Scientist: The target is the toxin YhaV from Planktothrix: MNFLLCNGCKIYFHPAFLGYYNELVSRVKKLESKRNPDEFAKHPEVKLLKSLIRLITEIIPADPTATYFQLHGDLSNYKRVKKMGLEKRHRLFFKYNEDEKEIVILWLGFPRKQGDKKDCYTVFTKMVESGKFPDSFKELVEDSSIGNFEEF

The starting nanobody, numbered sequentially like the target, is: QVQLQESGGGLVQAGGSLRLSCTASGRTFLLYTMGWFRQAPGKEREFVATVRAITDGTDYADSVKGRFTISRDNAKNTVYLQMNSLKPEDTAVYYCAASRRLVRRELSSFAYWGQGTQVTVSS

Backbone model:
Amino acid sequence: MNFLLCNGCKIYFHPAFLGYYNELVSRVKKLESKRNPDEFAKHPEVKLLKSLIRLITEIIPADPTATYFQLHGDLSNYKRVKKMGLEKRHRLFFKYNEDEKEIVILWLGFPRKQGDKKDCYTVFTKMVESGKFPDSFKELVEDSSIGNFEEF
Amino acid sequence: QVQLQESGGGLVQAGGSLRLSCTASGRTFLLYTMGWFRQAPGKEREFVATVRAITDGTDYADSVKGRFTISRDNAKNTVYLQMNSLKPEDTAVYYCAASRRLVRRELSSFAYWGQGTQVTVSS
Repeated sequence: MNFLLCNGCKIYFHPAFLGYYNELVSRVKKLESKRNPDEFAKHPEVKLLKSLIRLITEIIPADPTATYFQLHGDLSNYKRVKKMGLEKRHRLFFKYNEDEKEIVILWLGFPRKQGDKKDCYTVFTKMVESGKFPDSFKELVEDSSIGNFEEF
Repeated sequence: QVQLQESGGGLVQAGGSLRLSCTASGRTFLLYTMGWFRQAPGKEREFVATVRAITDGTDYADSVKGRFTISRDNAKNTVYLQMNSLKPEDTAVYYCAASRRLVRRELSSFAYWGQGTQVTVSS
């Protein structure tokens, strides 16, 4: 099984994240063909892609147990990134298995349209309750992959 | 696809400095990981430095860490290798390379290569 290795951590991507990520990359590629270098680099979606790659390959694997990733209550088995290059209402959710040094990137939560009243924690909680992410870390990894994360 | 052209090689005394440039044809190369490799006579081509696509994260071979700096200017589609404190063992043909992947060091991950520029460091 293929994984991304960063700072000793094996990194996998749940389809819920990969689906969005692949569409983001596709849109960035279109921007590259239509914009000059300065406009391209400043585009919000290019900045988002940059932030996601940095978070996944550098920031999260540097200290996956950092207290600022921790969630409490019903979501205490999960972690998320807020800020750190993400827009104010964006959250990158992940899970970490300390024994095996495995990280699964689960989902990027954000409001999909103006007027969306559900925050991403409410949506994520429903995903967890519906069984979208297996409770067993082994099964979660089996549902996950590296996809084409490293290719543009 | 992309075409790469190196420049800036030459003869320099040990302890001296050179700056290599590599210009890429085409649009922005922000989505390219750019790298420098080198090949000394009788040796295999080896990794020197990379600057990663998108994030601009850098990586260096242990033998050049602290002495060489890779950088890129996306407006000019150019990547640079600043080489300081040069030693005779840095003598090699230096190759610019590019990839559309988040790669680190492997030659096989780079699809595009320049023709190379000679760097000779005399003692």

Colleague: All structures here are models, so every effect on binding is a prediction rather than a measurement.

Scientist: The first round changes the binder's CDR2: A to S at position 53 and I to D at 54. Both old residues touch target F152, and I54 also meets L49, K50 and I53. How would this fare?

Colleague: Likely far worse than the starting design, which remains the parent sequence. No reliable pose emerges. Pushing a charged aspartate into a largely hydrophobic patch is probably costly, though the serine may contribute.

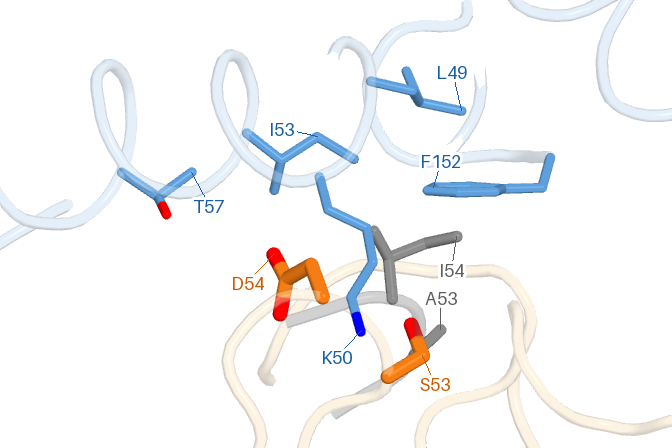
Binder I54D and A53S near target L49, K50, I53 and F152, with old side chains gray, new ones orange and target residues blue. These views use one predicted model apiece and draw its polar contacts as dashes; the discussion ignores those that don't recur across predictions.

Scientist: In CDR1, take R to F at position 27 and L to F at 31. R27 grazes target E32 and S33, while L31 lies against E32 and F40. Would ordering this give me a better binder?

Colleague: No, a worse one is predicted, and its placement is uncertain. Losing a positive charge near acidic E32 might matter, but the substitutions can't be separated here.

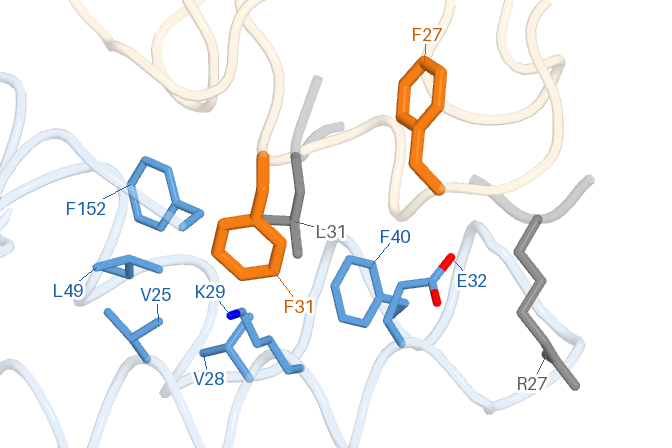
Binder L31F and R27F near target K29, E32 and F40.

Scientist: In CDR3, try R to E at position 101 and L to Y at 102. R101 forms a salt bridge with target E151. L102 contacts target I53, F149, E150 and F152, with a backbone hydrogen bond to E150. Does this variant hold on more tightly?

Colleague: Seemingly not; its predicted grip loosens, with no dependable pose. Glutamate could repel E151, and tyrosine may be too bulky for leucine's niche.

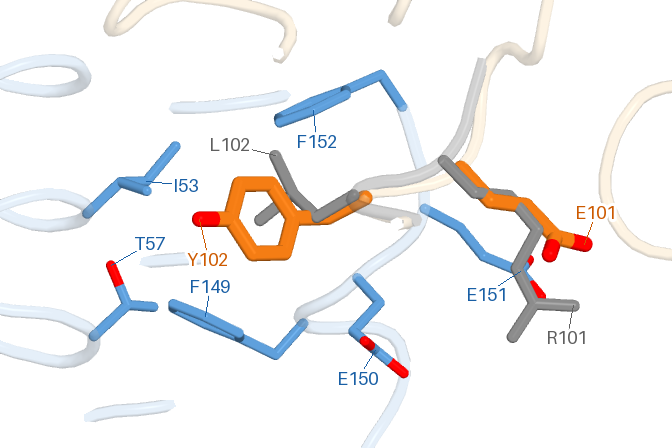
Binder L102Y and R101E laid onto the parent's pose near target F149, E151 and F152.

Scientist: Now pair L to F at position 31, which touches target E32 and F40, with R to K at 100. R100 has a salt bridge to E32 and a backbone hydrogen bond to F152. Does this weaken the interaction?

Colleague: No, the modelled interaction is essentially unaffected, so the parent sequence stays. F31 settles among target V25, V28, K29, L49 and F152. K100 loses the salt bridge but keeps the backbone bond and leans on F152. Gains and losses may cancel, and phenylalanine's apparent fit casts suspicion on position 27 in the second round.

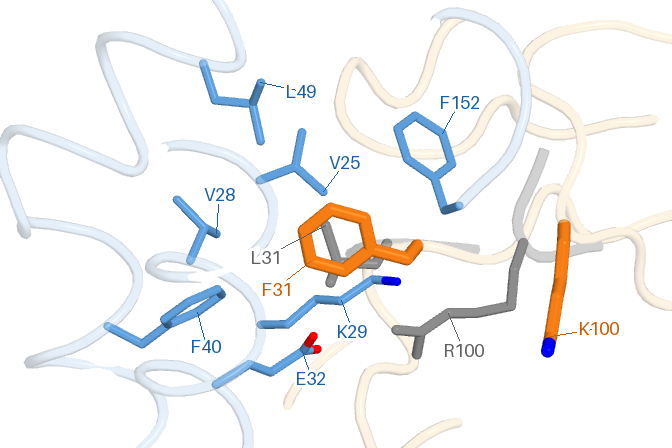
Binder L31F and R100K near target V28, K29, E32 and F152.

Scientist: Take R to L at position 27, on the fringe of target E32 and S33, with L to S at 102, beside F149 and F152. Is that an improvement?

Colleague: No, a large predicted regression, without a credible pose. Serine probably leaves leucine's hydrophobic niche unfilled, although R27 is lost too.

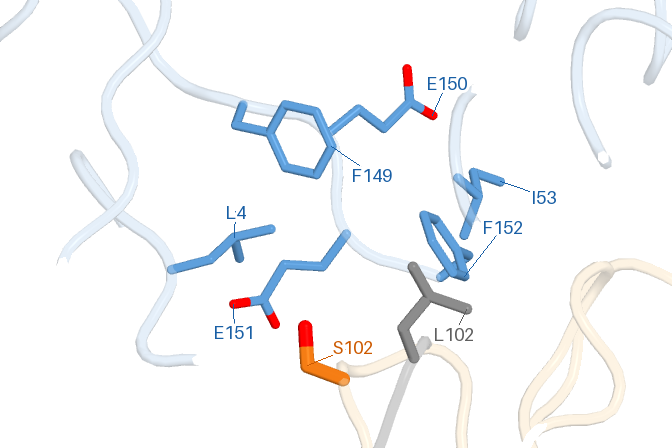
Binder L102S near target I53, F149 and F152.

Scientist: Suppose the binder carries L to Y at position 30 and V to M at 103. L30 rests on target F40, and V103 has no consistent contact. How would it compare?

Colleague: Likely better, and it becomes the parent sequence. Y30 spans target F40 and V46. M103 reaches L4 and T57, and adds a hydrogen bond to E150 involving the backbone. The larger side chains plausibly bury more hydrophobic surface, offsetting the loss of R100's salt bridge and of two CDR1 contacts with F40.

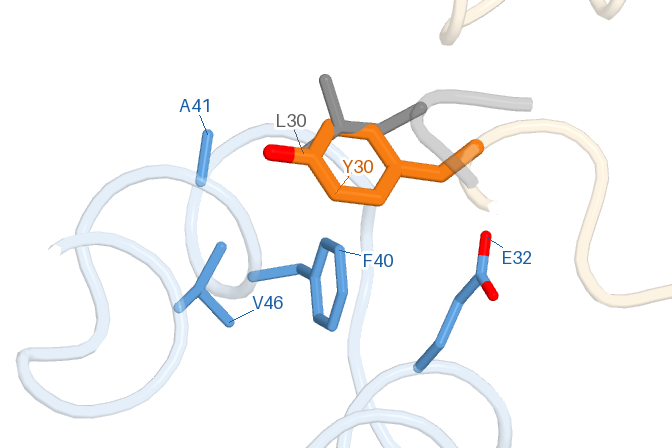
Binder L30Y near target F40, A41 and V46.

Scientist: Next come Y to K at position 30, which covers target F40 and V46, and R to F at 100, backbone-bonded to F152. Would I be ordering a better binder?

Colleague: No, a far worse one by prediction, with no settled pose. Lysine seems ill suited to that nonpolar surface, and phenylalanine removes a positive charge near acidic residues.

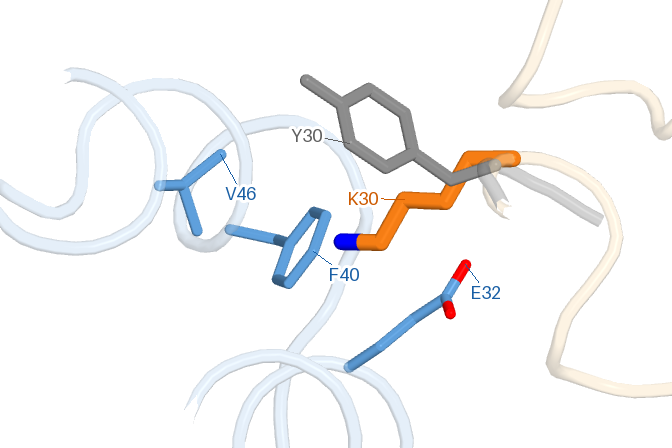
Binder Y30K laid onto the parent's pose near target E32, F40 and V46.

Scientist: What about I to Q at position 54 and L to Y at 102? Both old residues touch target I53 and F152. Is the hold tighter?

Colleague: Seemingly not; the computed grip loosens sharply and the pose is unresolved. Adding polar groups on both sides of one hydrophobic cluster probably disrupts it.

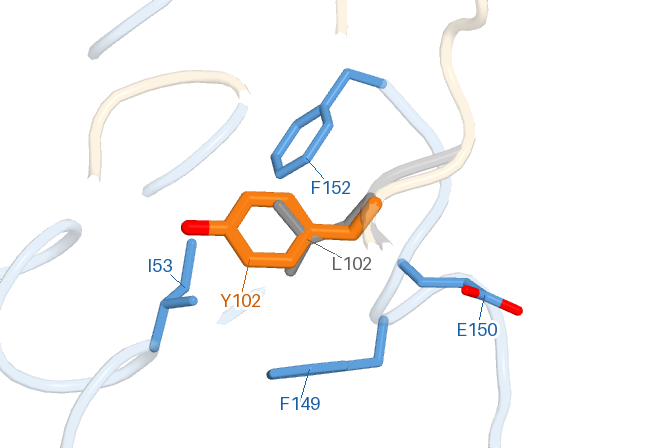
Binder L102Y laid onto the parent's pose near target I53, F149 and F152.

Scientist: Try Y back to L at position 30, over target F40 and V46, plus S to E at 109, a CDR3 residue without lasting contact. Does the interaction weaken?

Colleague: No, it is predicted to stay about level, and the parent sequence is kept. L30 touches F40 and A41, E109 stays off the target, and binder R52 gains a salt bridge to E58. This hints that M103 supplies much of the earlier gain, though E109 clouds the comparison.

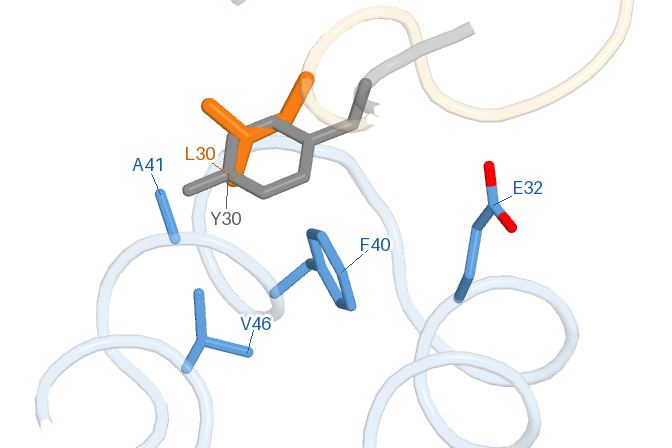
Binder Y30L near target F40, A41 and V46.

Scientist: Consider Y to F at position 30, again over target F40 and V46, and T to D at 55. T55 contacts target I53 and R54, with a backbone hydrogen bond to R54. Does binding improve?

Colleague: No, the models show a steep regression and no trustworthy pose. Position 30 loses only a hydroxyl, so aspartate is the likelier culprit. Despite the nearby arginine, it may be too polar beside target I53.

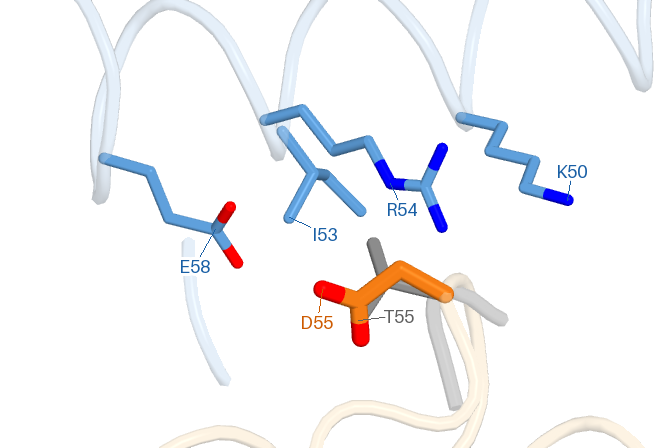
Binder T55D laid onto the parent's pose near target K50, I53, R54 and E58.

Scientist: How would the binder fare with T to Y at position 28 and M to E at 103? T28 touches target E32, while M103 meets L4 and T57 and bonds to E150.

Colleague: Likely worse than the parent sequence. Y28 gains contact with target K29 and a backbone hydrogen bond to E32, but E103 merely brushes E150. Losing methionine's hydrophobic contacts probably outweighs those gains.

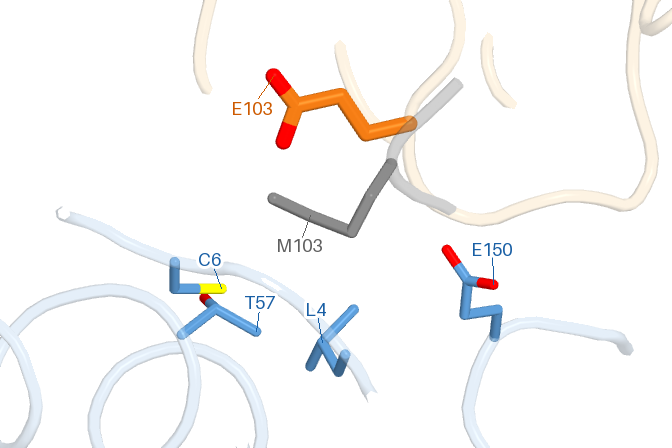
Binder M103E near target L4, C6, T57 and E150.

Scientist: Would ordering T to V at position 55 with A to D at 111 give me a better binder? T55 sits against target I53 and R54, and A111 in CDR3 has no stable contact.

Colleague: Yes, a better binder is expected, and this becomes the parent sequence. V55 loses the bond to R54 but nestles against K50, I53 and R54, while binder F29 gains a backbone hydrogen bond to E32. Swapping a hydroxyl for a methyl plausibly suits isoleucine and the greasy stems of lysine and arginine. D111 stays clear of the target, though an indirect effect is possible.

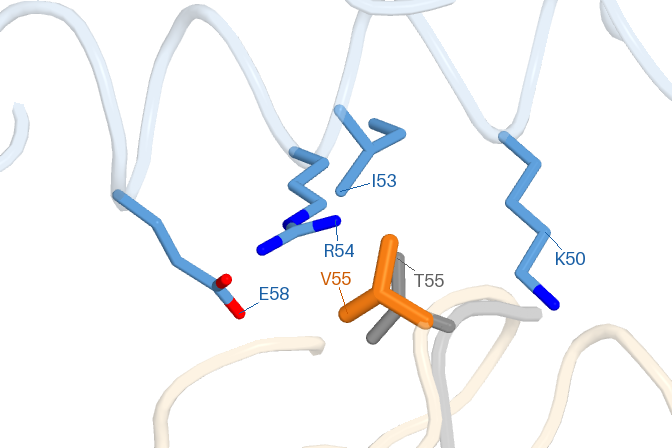
Binder T55V near target K50, I53 and R54.

Scientist: Now combine Y to K at position 30 with R to N at 100. Y30 covers target F40 and V46 and has a backbone bond to E32; R100 has one to F152. Does this hold more tightly?

Colleague: Seemingly not; the predicted grip is far looser, with no convincing pose. Both K30 variants also replace R100, so either change could be responsible.

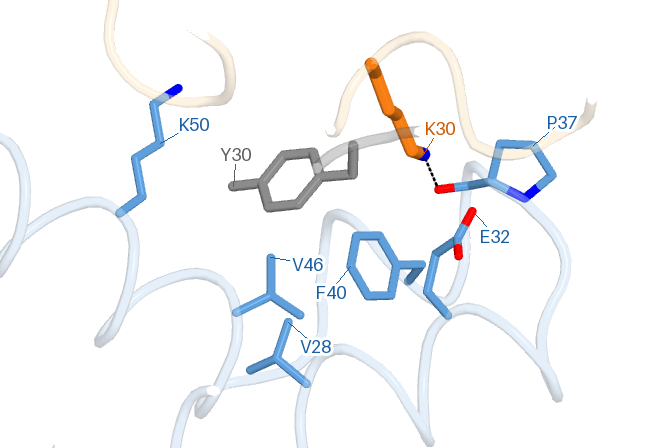
Binder Y30K near target E32, F40 and V46.

Scientist: Do Y to L at position 30 and V to T at 55 weaken the interaction? Y30 meets target E32, F40 and V46, and V55 meets K50, I53 and R54.

Colleague: Yes, they weaken it in the models. L30 retains only F40, and T55 only I53. Since leucine at 30 appears tolerated in an earlier round, this points toward valine being useful at 55.

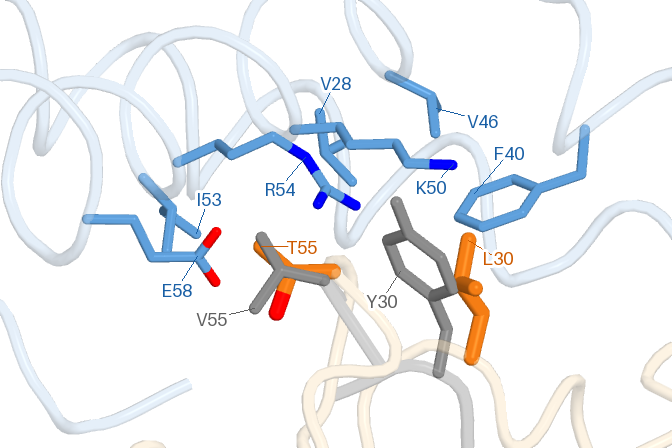
Binder V55T and Y30L near target F40, V46, K50, I53 and R54.

Scientist: Take L to I at position 31 and I to A at 54. L31 now touches target K29 and F152, while I54 lies among L49, K50, I53 and F152. An improvement?

Colleague: No, a large computed regression, with no reliable placement. Alanine probably leaves a cavity, and isoleucine's earlier branching may fit poorly at 31.

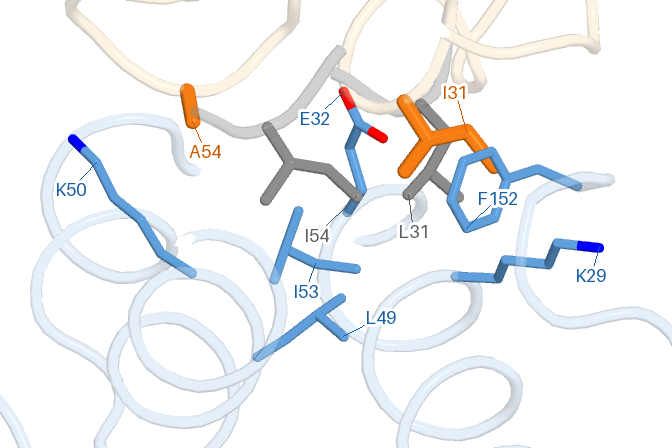
Binder I54A and L31I laid onto the parent's pose near target K29, L49, I53 and F152.

Scientist: How would I to W at position 54, in that same patch, fare with Y to V at 30, over target F40 and V46?

Colleague: Likely far worse. W54 reaches target V28 and F40 as well as L49, I53 and F152, but V30 hardly reaches F40, and binder F29 and L31 lose contacts. Tryptophan may crowd CDR1, or valine may be too short.

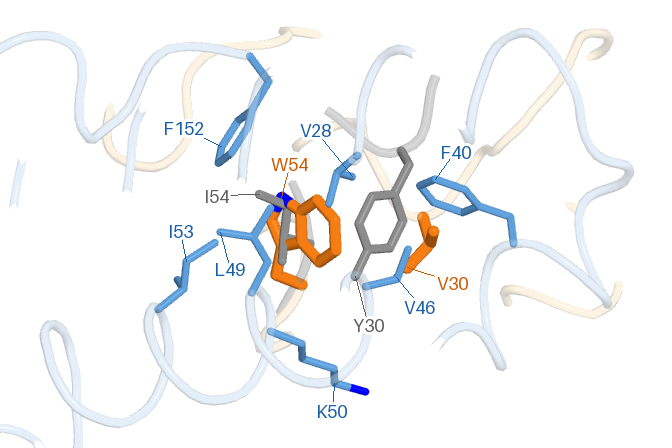
Binder I54W and Y30V near target V28, F40, L49, I53 and F152.

Scientist: Would R to K at position 27 and A to N at 53 buy me a better binder? R27 now hydrogen-bonds to the backbone of target S33, and A53 skims F152.

Colleague: No, the prediction is far worse. K27 touches S33 without that bond, N53 presses against F152, and binder M103 loses its L4 contact and E150 bond. Arginine's hydrogen bonding may matter, or polar asparagine may disturb the packing around F152.

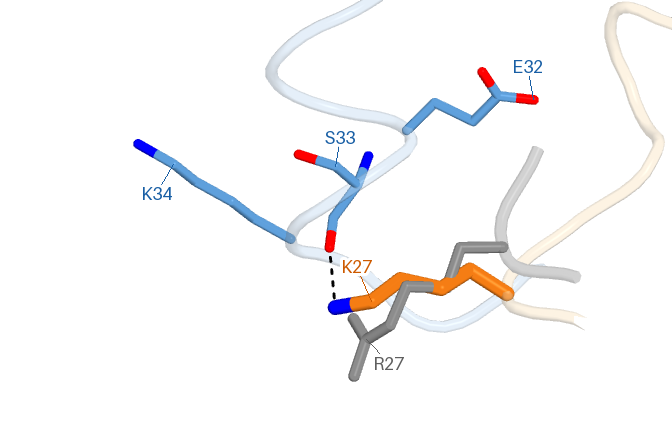
Binder R27K near target E32, S33 and K34, with the old binder laid onto the new pose.

Scientist: In CDR2, try R to L at position 52 and A to I at 53. R52 only brushes target E58, and A53 only brushes F152. Does this hold on more tightly?

Colleague: Seemingly yes; the predicted grip tightens, and both are kept. L52 just grazes target I53 and F152, and binder I53 makes no steady contact, so direct contacts don't explain it. The pose shifts: R27 forms a salt bridge with E32, Y30 reaches A41 and L31 regains F40, while CDR1's backbone bonds to E32 disappear. The pair may work by reshaping CDR2.

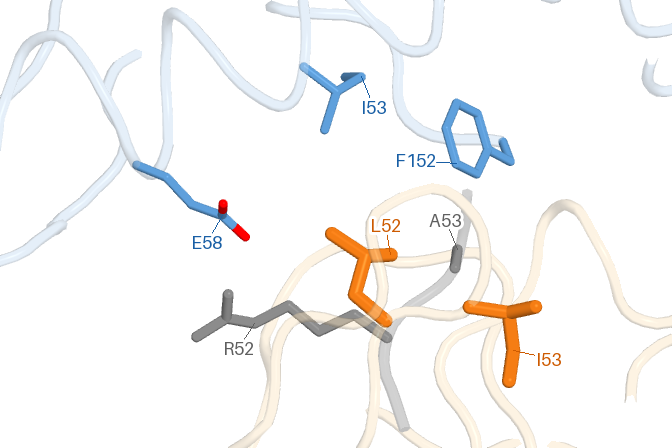
Binder R52L and A53I near target I53, E58 and F152.

Scientist: Which design is best overall?

Colleague: That one, with a confident modelled interface and far better predicted binding than the start. It carries Y30, L52, I53, V55, M103 and D111: QVQLQESGGGLVQAGGSLRLSCTASGRTFYLYTMGWFRQAPGKEREFVATVLIIVDGTDYADSVKGRFTISRDNAKNTVYLQMNSLKPEDTAVYYCAASRRLMRRELSSFDYWGQGTQVTVSS

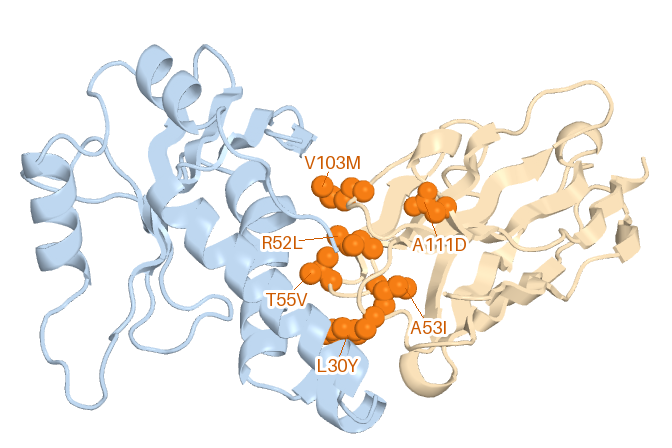
The whole final complex, with the target pale blue, the binder pale orange and side chains that differ from the start as orange spheres.

Scientist: What does this target want from a binder?

Colleague: The predictions favor well-fitted hydrophobic side chains at the center. Binder I54 and V55 cover the helix around target K50 and I53, while L31, I54 and L102 surround target F152. Tyrosine or perhaps leucine at binder position 30 suits target F40, and a long nonpolar M103 reaches target C6 and T57. Nonpolar L52 and I53 seem to help indirectly.

Around that core, they favor positive charge: binder R27 and R100 pair with target E32, and R101 and R104 meet E151. Backbone hydrogen bonds from R100 and L102 also secure the target's tail.

Since substitutions come in pairs, individual blame is inferred. Still, the predictions argue against acidic residues at binder positions 54, 55, 101 and 103, lysine at 30, replacing R27, and making I54 or L102 much smaller, larger or more polar.